Refining a minibinder against a clostridial DUF4259 protein

The target is a DUF4259 domain-containing protein from Clostridia. Its binding site is a mostly helical surface, rich in acidic side chains, with a few aromatic and other nonpolar groups among them.

Target sequence: MGIWGLDIYDDDLAMDIKREFEEYLEQGMDENEALEEVIFNNDSLLEEVEECGTFILVLGVLLKENQITNSKIDKLLRELKNNKEYWNYVRDNSNDLYESRMDLLKELI

Starting binder sequence: STRGLPPAGRIAERIRRTRISVETYTFLSQQLRAAVATGASAGTYNLAKSLLEGFKASRREERAQHEAEVEAEKQQ

Every structure and binding outcome described here comes from computational prediction rather than measurement.

The binder has 76 residues and meets the target with two helices. From its first helix, R10, R14 and R17 reach the target's E48, N42 and D43, respectively, while V22 and Y25 rest against the target's Y24 and M29. From its second, R59, R60 and R63 form salt bridges with the acidic patch at target E33 and E37, and several side chains gather around target F40. Each trial mutates the best design so far, called the baseline, and is compared with it. Mutations are carried forward only when they improve the prediction.

Trial 1 combines G4→Y and V22→I. Under these mutations, the interface is predicted to become neither stronger nor weaker, and the baseline stands. The binder's G4, in a loop, only grazes target E51, and tyrosine finds no lasting partner there. Isoleucine, a carbon larger than valine, keeps the contact with target Y24 and also reaches Q27. The binder shifts on the site, trading some contacts for others with no evident net gain.

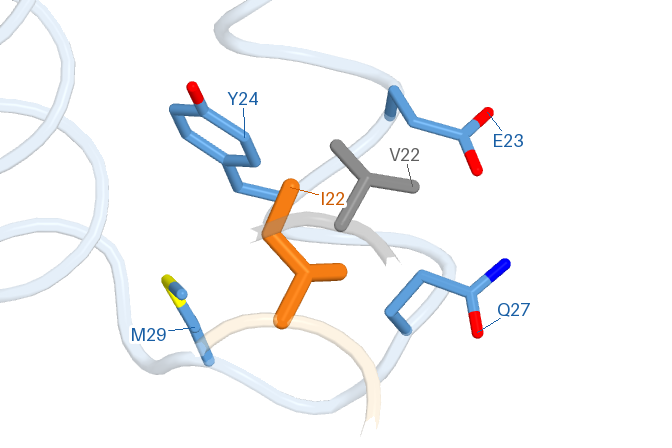
V22→I near target E23, Y24, Q27 and M29, with the old side chain in gray, the new one in orange and target residues in blue. Each close-up shows one of several predicted models, with close polar atoms joined by dashes; the text goes by what most predictions agree on, which may be fewer bonds.

Trial 2 introduces I11→E, and the result is a large improvement in predicted binding. The isoleucine has no stable contact with the target, and the glutamate lies near target E51, a like charge that would ordinarily repel it. Elsewhere, binder S21 gains a hydrogen bond to target Y24 and binder Y25 gains one to the backbone of target M29, while binder R63 loses its salt bridge to target E33. The new hydrogen bonds may contribute, but the contacts at position 11 do not explain the gain. This design becomes the baseline.

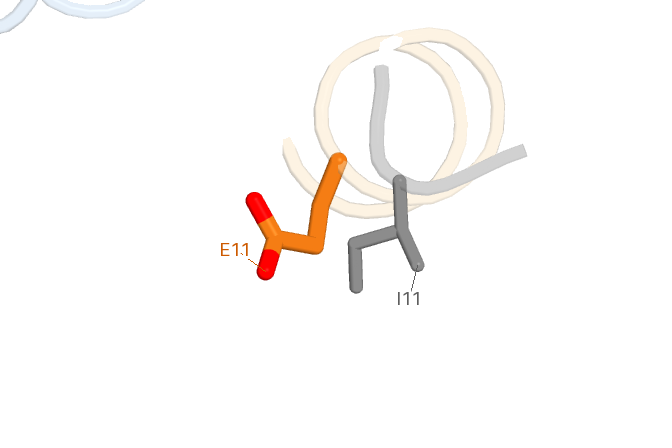
I11→E, with no target residue near enough to be drawn.

Trial 3 pairs R17→E with K56→F. When introduced into this binder, they severely impair predicted binding and are discarded. In the baseline, R17 donates a hydrogen bond to the backbone of target F40 and forms a salt bridge with target D43, whereas K56 only brushes target E33. The variant cannot be placed reliably on the target, so its contacts are unknown. A negative charge facing D43 is a plausible cause, although the phenylalanine may share the responsibility.

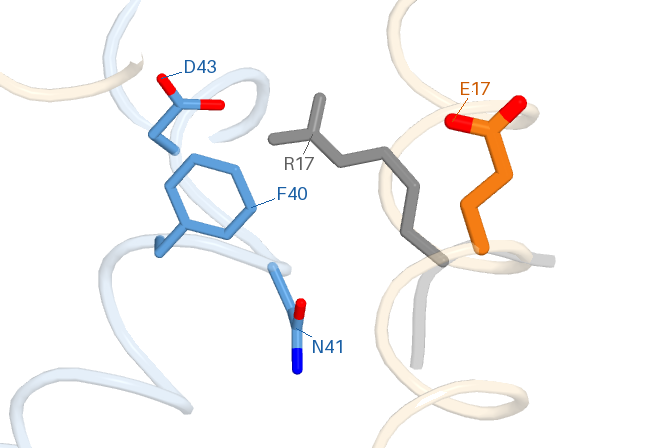
R17→E laid onto the earlier design's pose, beside target F40, N41 and D43.

Trial 4 makes the single mutation R17→T, under which the modelled interface becomes weaker. Threonine is short and uncharged. It makes neither of the arginine's bonds to target F40 and D43 and has only a glancing contact with target N41. Binder T2 gains a hydrogen bond to target S44, and binder R63 recovers its salt bridge to target E33, but these apparently fail to compensate. The baseline keeps R17.

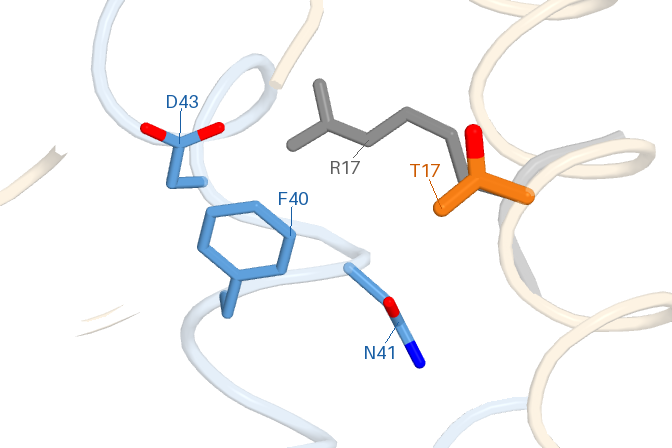
R17→T beside target F40, N41 and D43.

Trial 5 introduces R63→D, and what follows is a steep decline in predicted binding. The binder's R63 lies against target E36 and F40 and pairs its charge with target E37. With aspartate, no dependable bound arrangement emerges. The likely reason is twofold: the long side chain that supplies the packing is gone, and a negative charge now faces an acidic patch. The mutation is dropped.

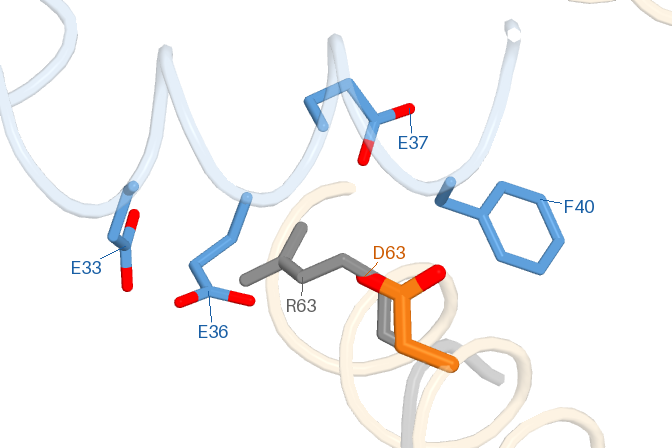
R63→D laid onto the earlier design's pose, with target E33, E36, E37 and F40.

In trial 6, R14→S and R17→V together greatly impair predicted binding. The binder's R14 hydrogen-bonds to target N42 and lies against N42 and L45, close to where binder R17 holds target D43. Both smaller replacements instead settle against target F40. The binder moves, and its R10 loses the salt bridge to target E48. The arginines probably help hold the first helix in position, though this pair cannot show how much R14 matters alone. Neither mutation is kept.

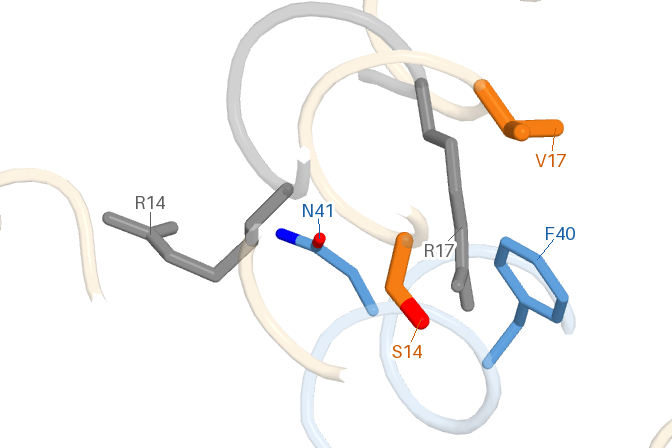
R14→S and R17→V near target F40 and N41, with the old binder laid onto the new pose.

Trial 7 makes Y25→F, under which the predicted strength of the interface stays about the same. The tyrosine rests on target Q27 and M29 and hydrogen-bonds to the M29 backbone. Phenylalanine, which lacks the hydroxyl, loses that bond but retains the packing and also touches target Y24. Either the bond contributes little or the added packing offsets its loss. The baseline is unchanged.

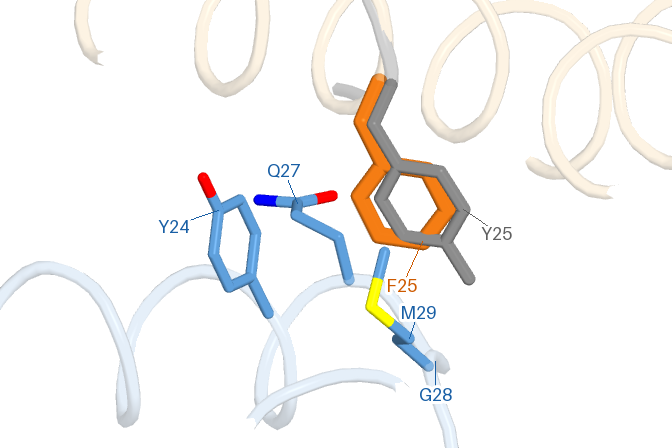
Y25→F among target Y24, Q27, G28 and M29.

Trial 8 introduces R10→K and yields no appreciable shift in predicted binding. Lysine preserves the arginine's salt bridge to target E48 and adds one to target E47. Either positive side chain seems to suit this acidic stretch, and an extra salt bridge is often worth little where water competes for the charges. The baseline retains R10.

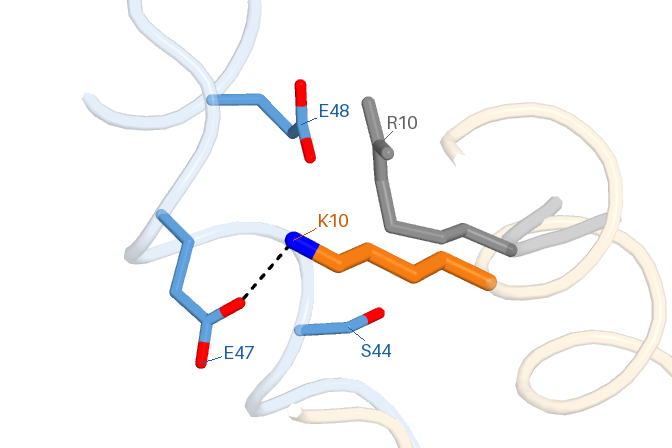
R10→K near target S44, E47 and E48.

In trial 9, T18→N sharply impairs predicted binding and is set aside. The threonine sits against target E20. Asparagine keeps that contact and adds a hydrogen bond to the same residue, while binder E11 is no longer close to target E51. These changes look favorable and do not account for the decline. Gaining a hydrogen bond in a model is no guarantee of a better design.

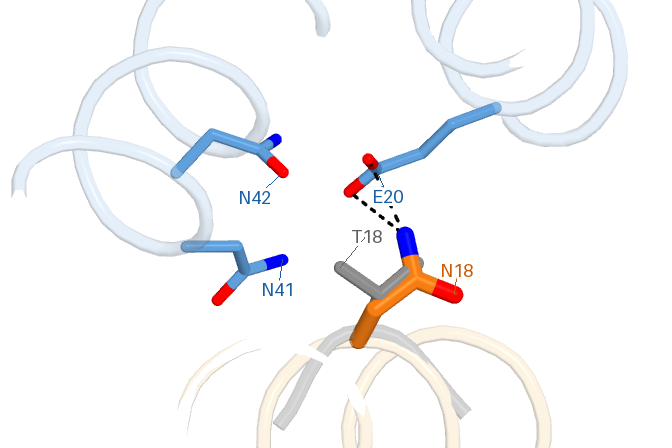
T18→N near target E20, N41 and N42.

Trial 10 makes R17→L, and the interface is expected to become weaker. Leucine can lie against target N41, but its hydrocarbon side chain replaces neither the salt bridge to target D43 nor the hydrogen bond to the backbone of target F40. The binder's S1 and T2 pick up contacts, while its S21 loses the hydrogen bond to target Y24. Since both a small polar residue and a larger nonpolar one fall short, position 17 appears to depend on arginine's combination of reach, charge and hydrogen bonding. R17 stays.

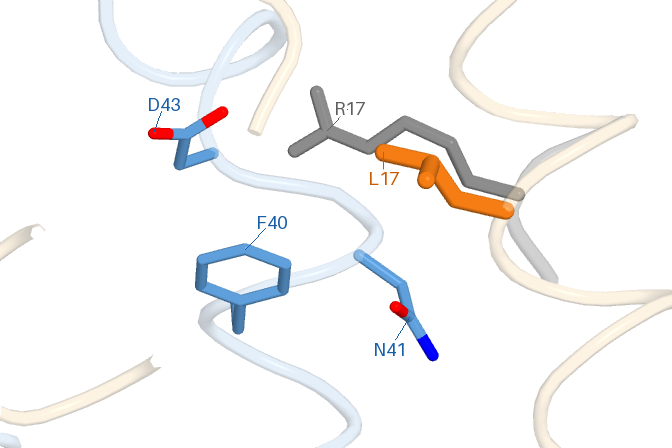
R17→L beside target F40, N41 and D43.

Trial 11 introduces S29→T with E62→P, and the result is a large decline in predicted binding. Threonine preserves the serine's hydrogen bond to the backbone of target Q27 and adds packing there. Proline, like the glutamate before it, touches target F40. However, position 62 lies within the binder's second helix, which proline may distort because it cannot donate a backbone hydrogen bond. Binder Y25 also loses its contact with target Q27 and its hydrogen bond to target M29. Proline is the likelier cause, but the effects are not separated, and both mutations are dropped.

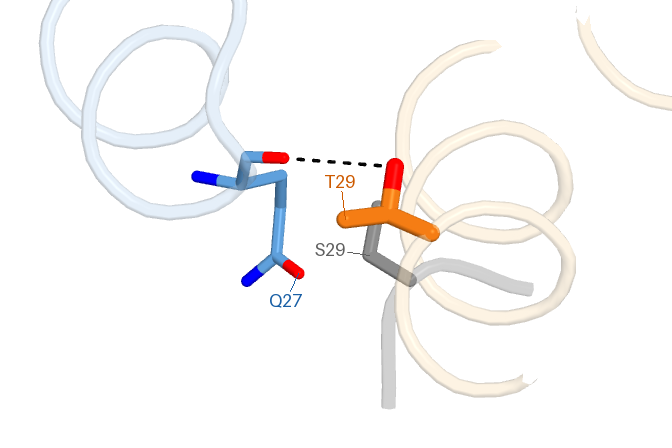
S29→T beside target Q27.

In trial 12, S21→N greatly impairs computed binding to the target. The serine fits against target E37 and hydrogen-bonds to both E37 and Y24. Asparagine bonds to target E37 and N41, giving up the link to Y24 and the close packing, and binder Y25 loses its bond to the backbone of target M29. Some contacts form elsewhere, yet the larger amide seems a poor fit for a place that suits a small hydroxyl. The baseline keeps S21.

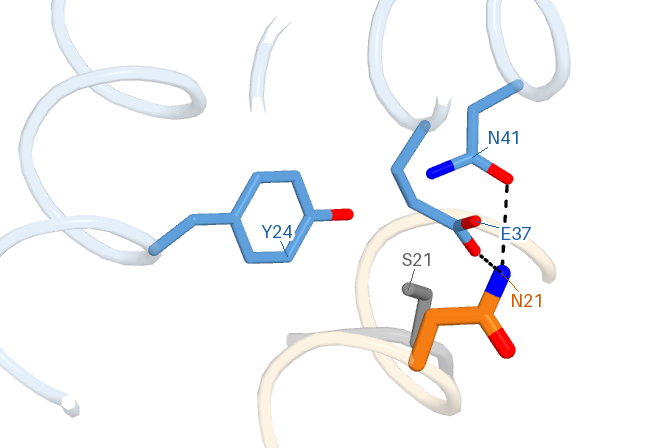
S21→N among target Y24, E37 and N41.

Trial 13 combines P6→S and E62→L, under which the predicted interface becomes stronger. Position 6 is in a binder loop and makes no persistent target contact with either residue. At position 62, leucine keeps the contact with target F40. It offers the ring a nonpolar partner, removes a negative charge near an acidic surface and, unlike proline, favors a helix. Nearby, binder R59 exchanges its contact with target F40 for a hydrogen bond to target N41, and binder R63 regains its salt bridge to target E33. The chemistry points toward leucine, but a contribution from the loop cannot be excluded. Both mutations enter the baseline.

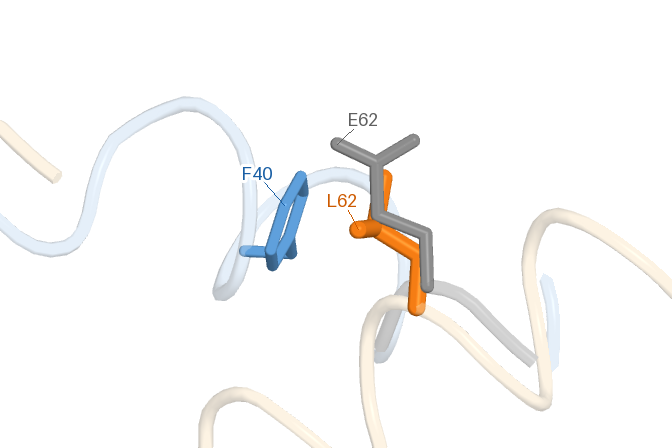
E62→L beside target F40.

Trial 14 introduces I20→E into the binder and produces no real shift in predicted binding. Neither the old side chain nor the new one engages the target consistently, which probably explains why so large a chemical change is tolerated. The mutation is not carried forward.

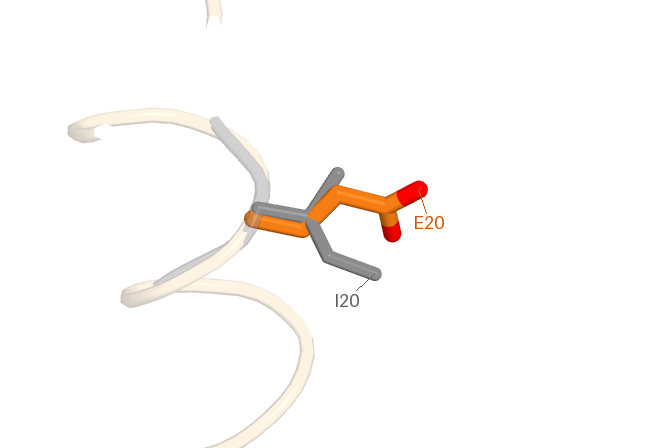
I20→E, with no target residue close enough to appear.

In trial 15, Y25→H has little or no effect on predicted binding. Histidine remains against target M29 but loses the tyrosine's contact with target Q27 and its hydrogen bond to the M29 backbone. Taken with the phenylalanine variant, this suggests that a ring against M29 is sufficient and that the hydrogen bond is dispensable. Tyrosine remains in the baseline.

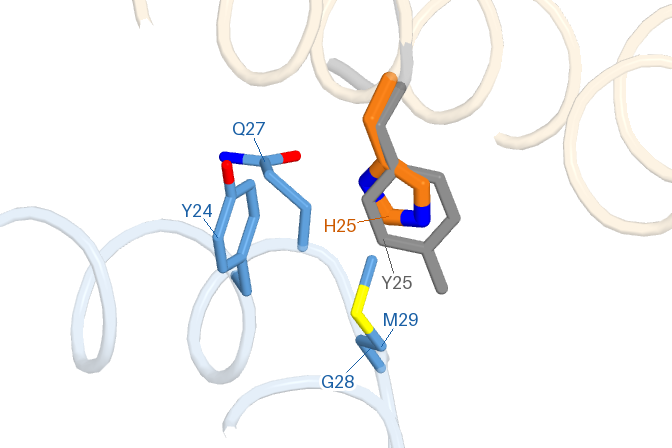
Y25→H among target Y24, Q27, G28 and M29.

Trial 16 introduces K56→M, and the result is an improvement in predicted binding. Despite its complementary charge, the lysine only skims target E33. Methionine, similarly flexible but nonpolar, settles against both M29 and E33 of the target, so the gain plausibly comes from turning a poorly used charge into packing. Binder Y25 adds a hydrogen bond to the backbone of target Q27 and binder R59 adds packing against target E37, while binder V22 loses contact with target E23. The mutation is kept.

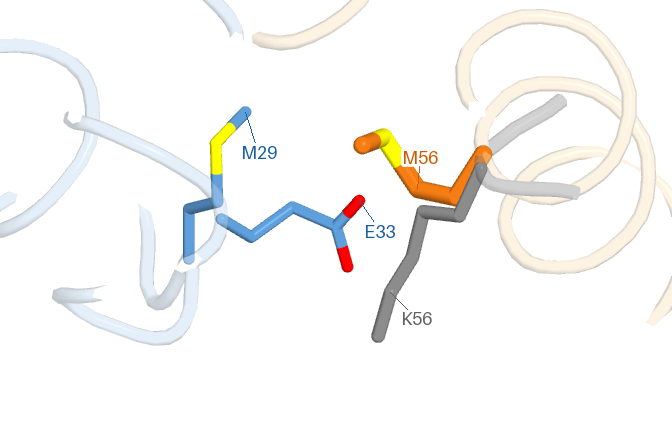
K56→M beside target M29 and E33.

The best design overall is that of trial 16, which carries P6→S, I11→E, K56→M and E62→L. It is predicted to bind far better than the starting design, and its interface is modelled with confidence.

Final binder sequence: STRGLSPAGREAERIRRTRISVETYTFLSQQLRAAVATGASAGTYNLAKSLLEGFMASRRELRAQHEAEVEAEKQQ

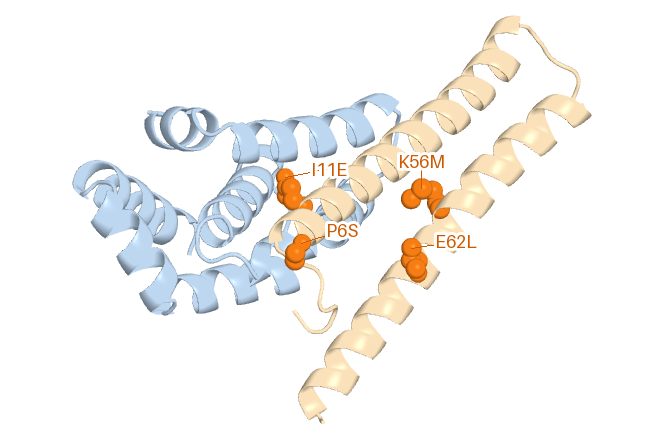
The whole final complex, with the target in pale blue, the binder in pale orange and the side chains that differ from the start as orange spheres.

Against this target, the predictions favor long, positive side chains where they can reach an acidic partner. The clearest cases are binder R17, at target D43 and the F40 backbone, and binder R63, at target E33 and E37. The binder's R14, R59 and R60 also make interface contacts, though none is tested alone, and its position 10 accepts either lysine or arginine. Charge is not a complete guide, since the favored binder E11 sits near a like charge and its benefit remains unexplained.

Among these charges, the predictions favor a small serine at binder position 21, threonine over asparagine at 18, and packing around the target's nonpolar groups. Target M29 is well served by methionine at binder position 56 and by any of the rings tried at 25. Target F40 appears suited by leucine at binder position 62, with the caution that it arrives together with P6→S. The predictions argue against removing or reversing the charge at binder position 17, placing aspartate at 63, putting asparagine at 18 or 21 and, less certainly, interrupting the second helix with proline.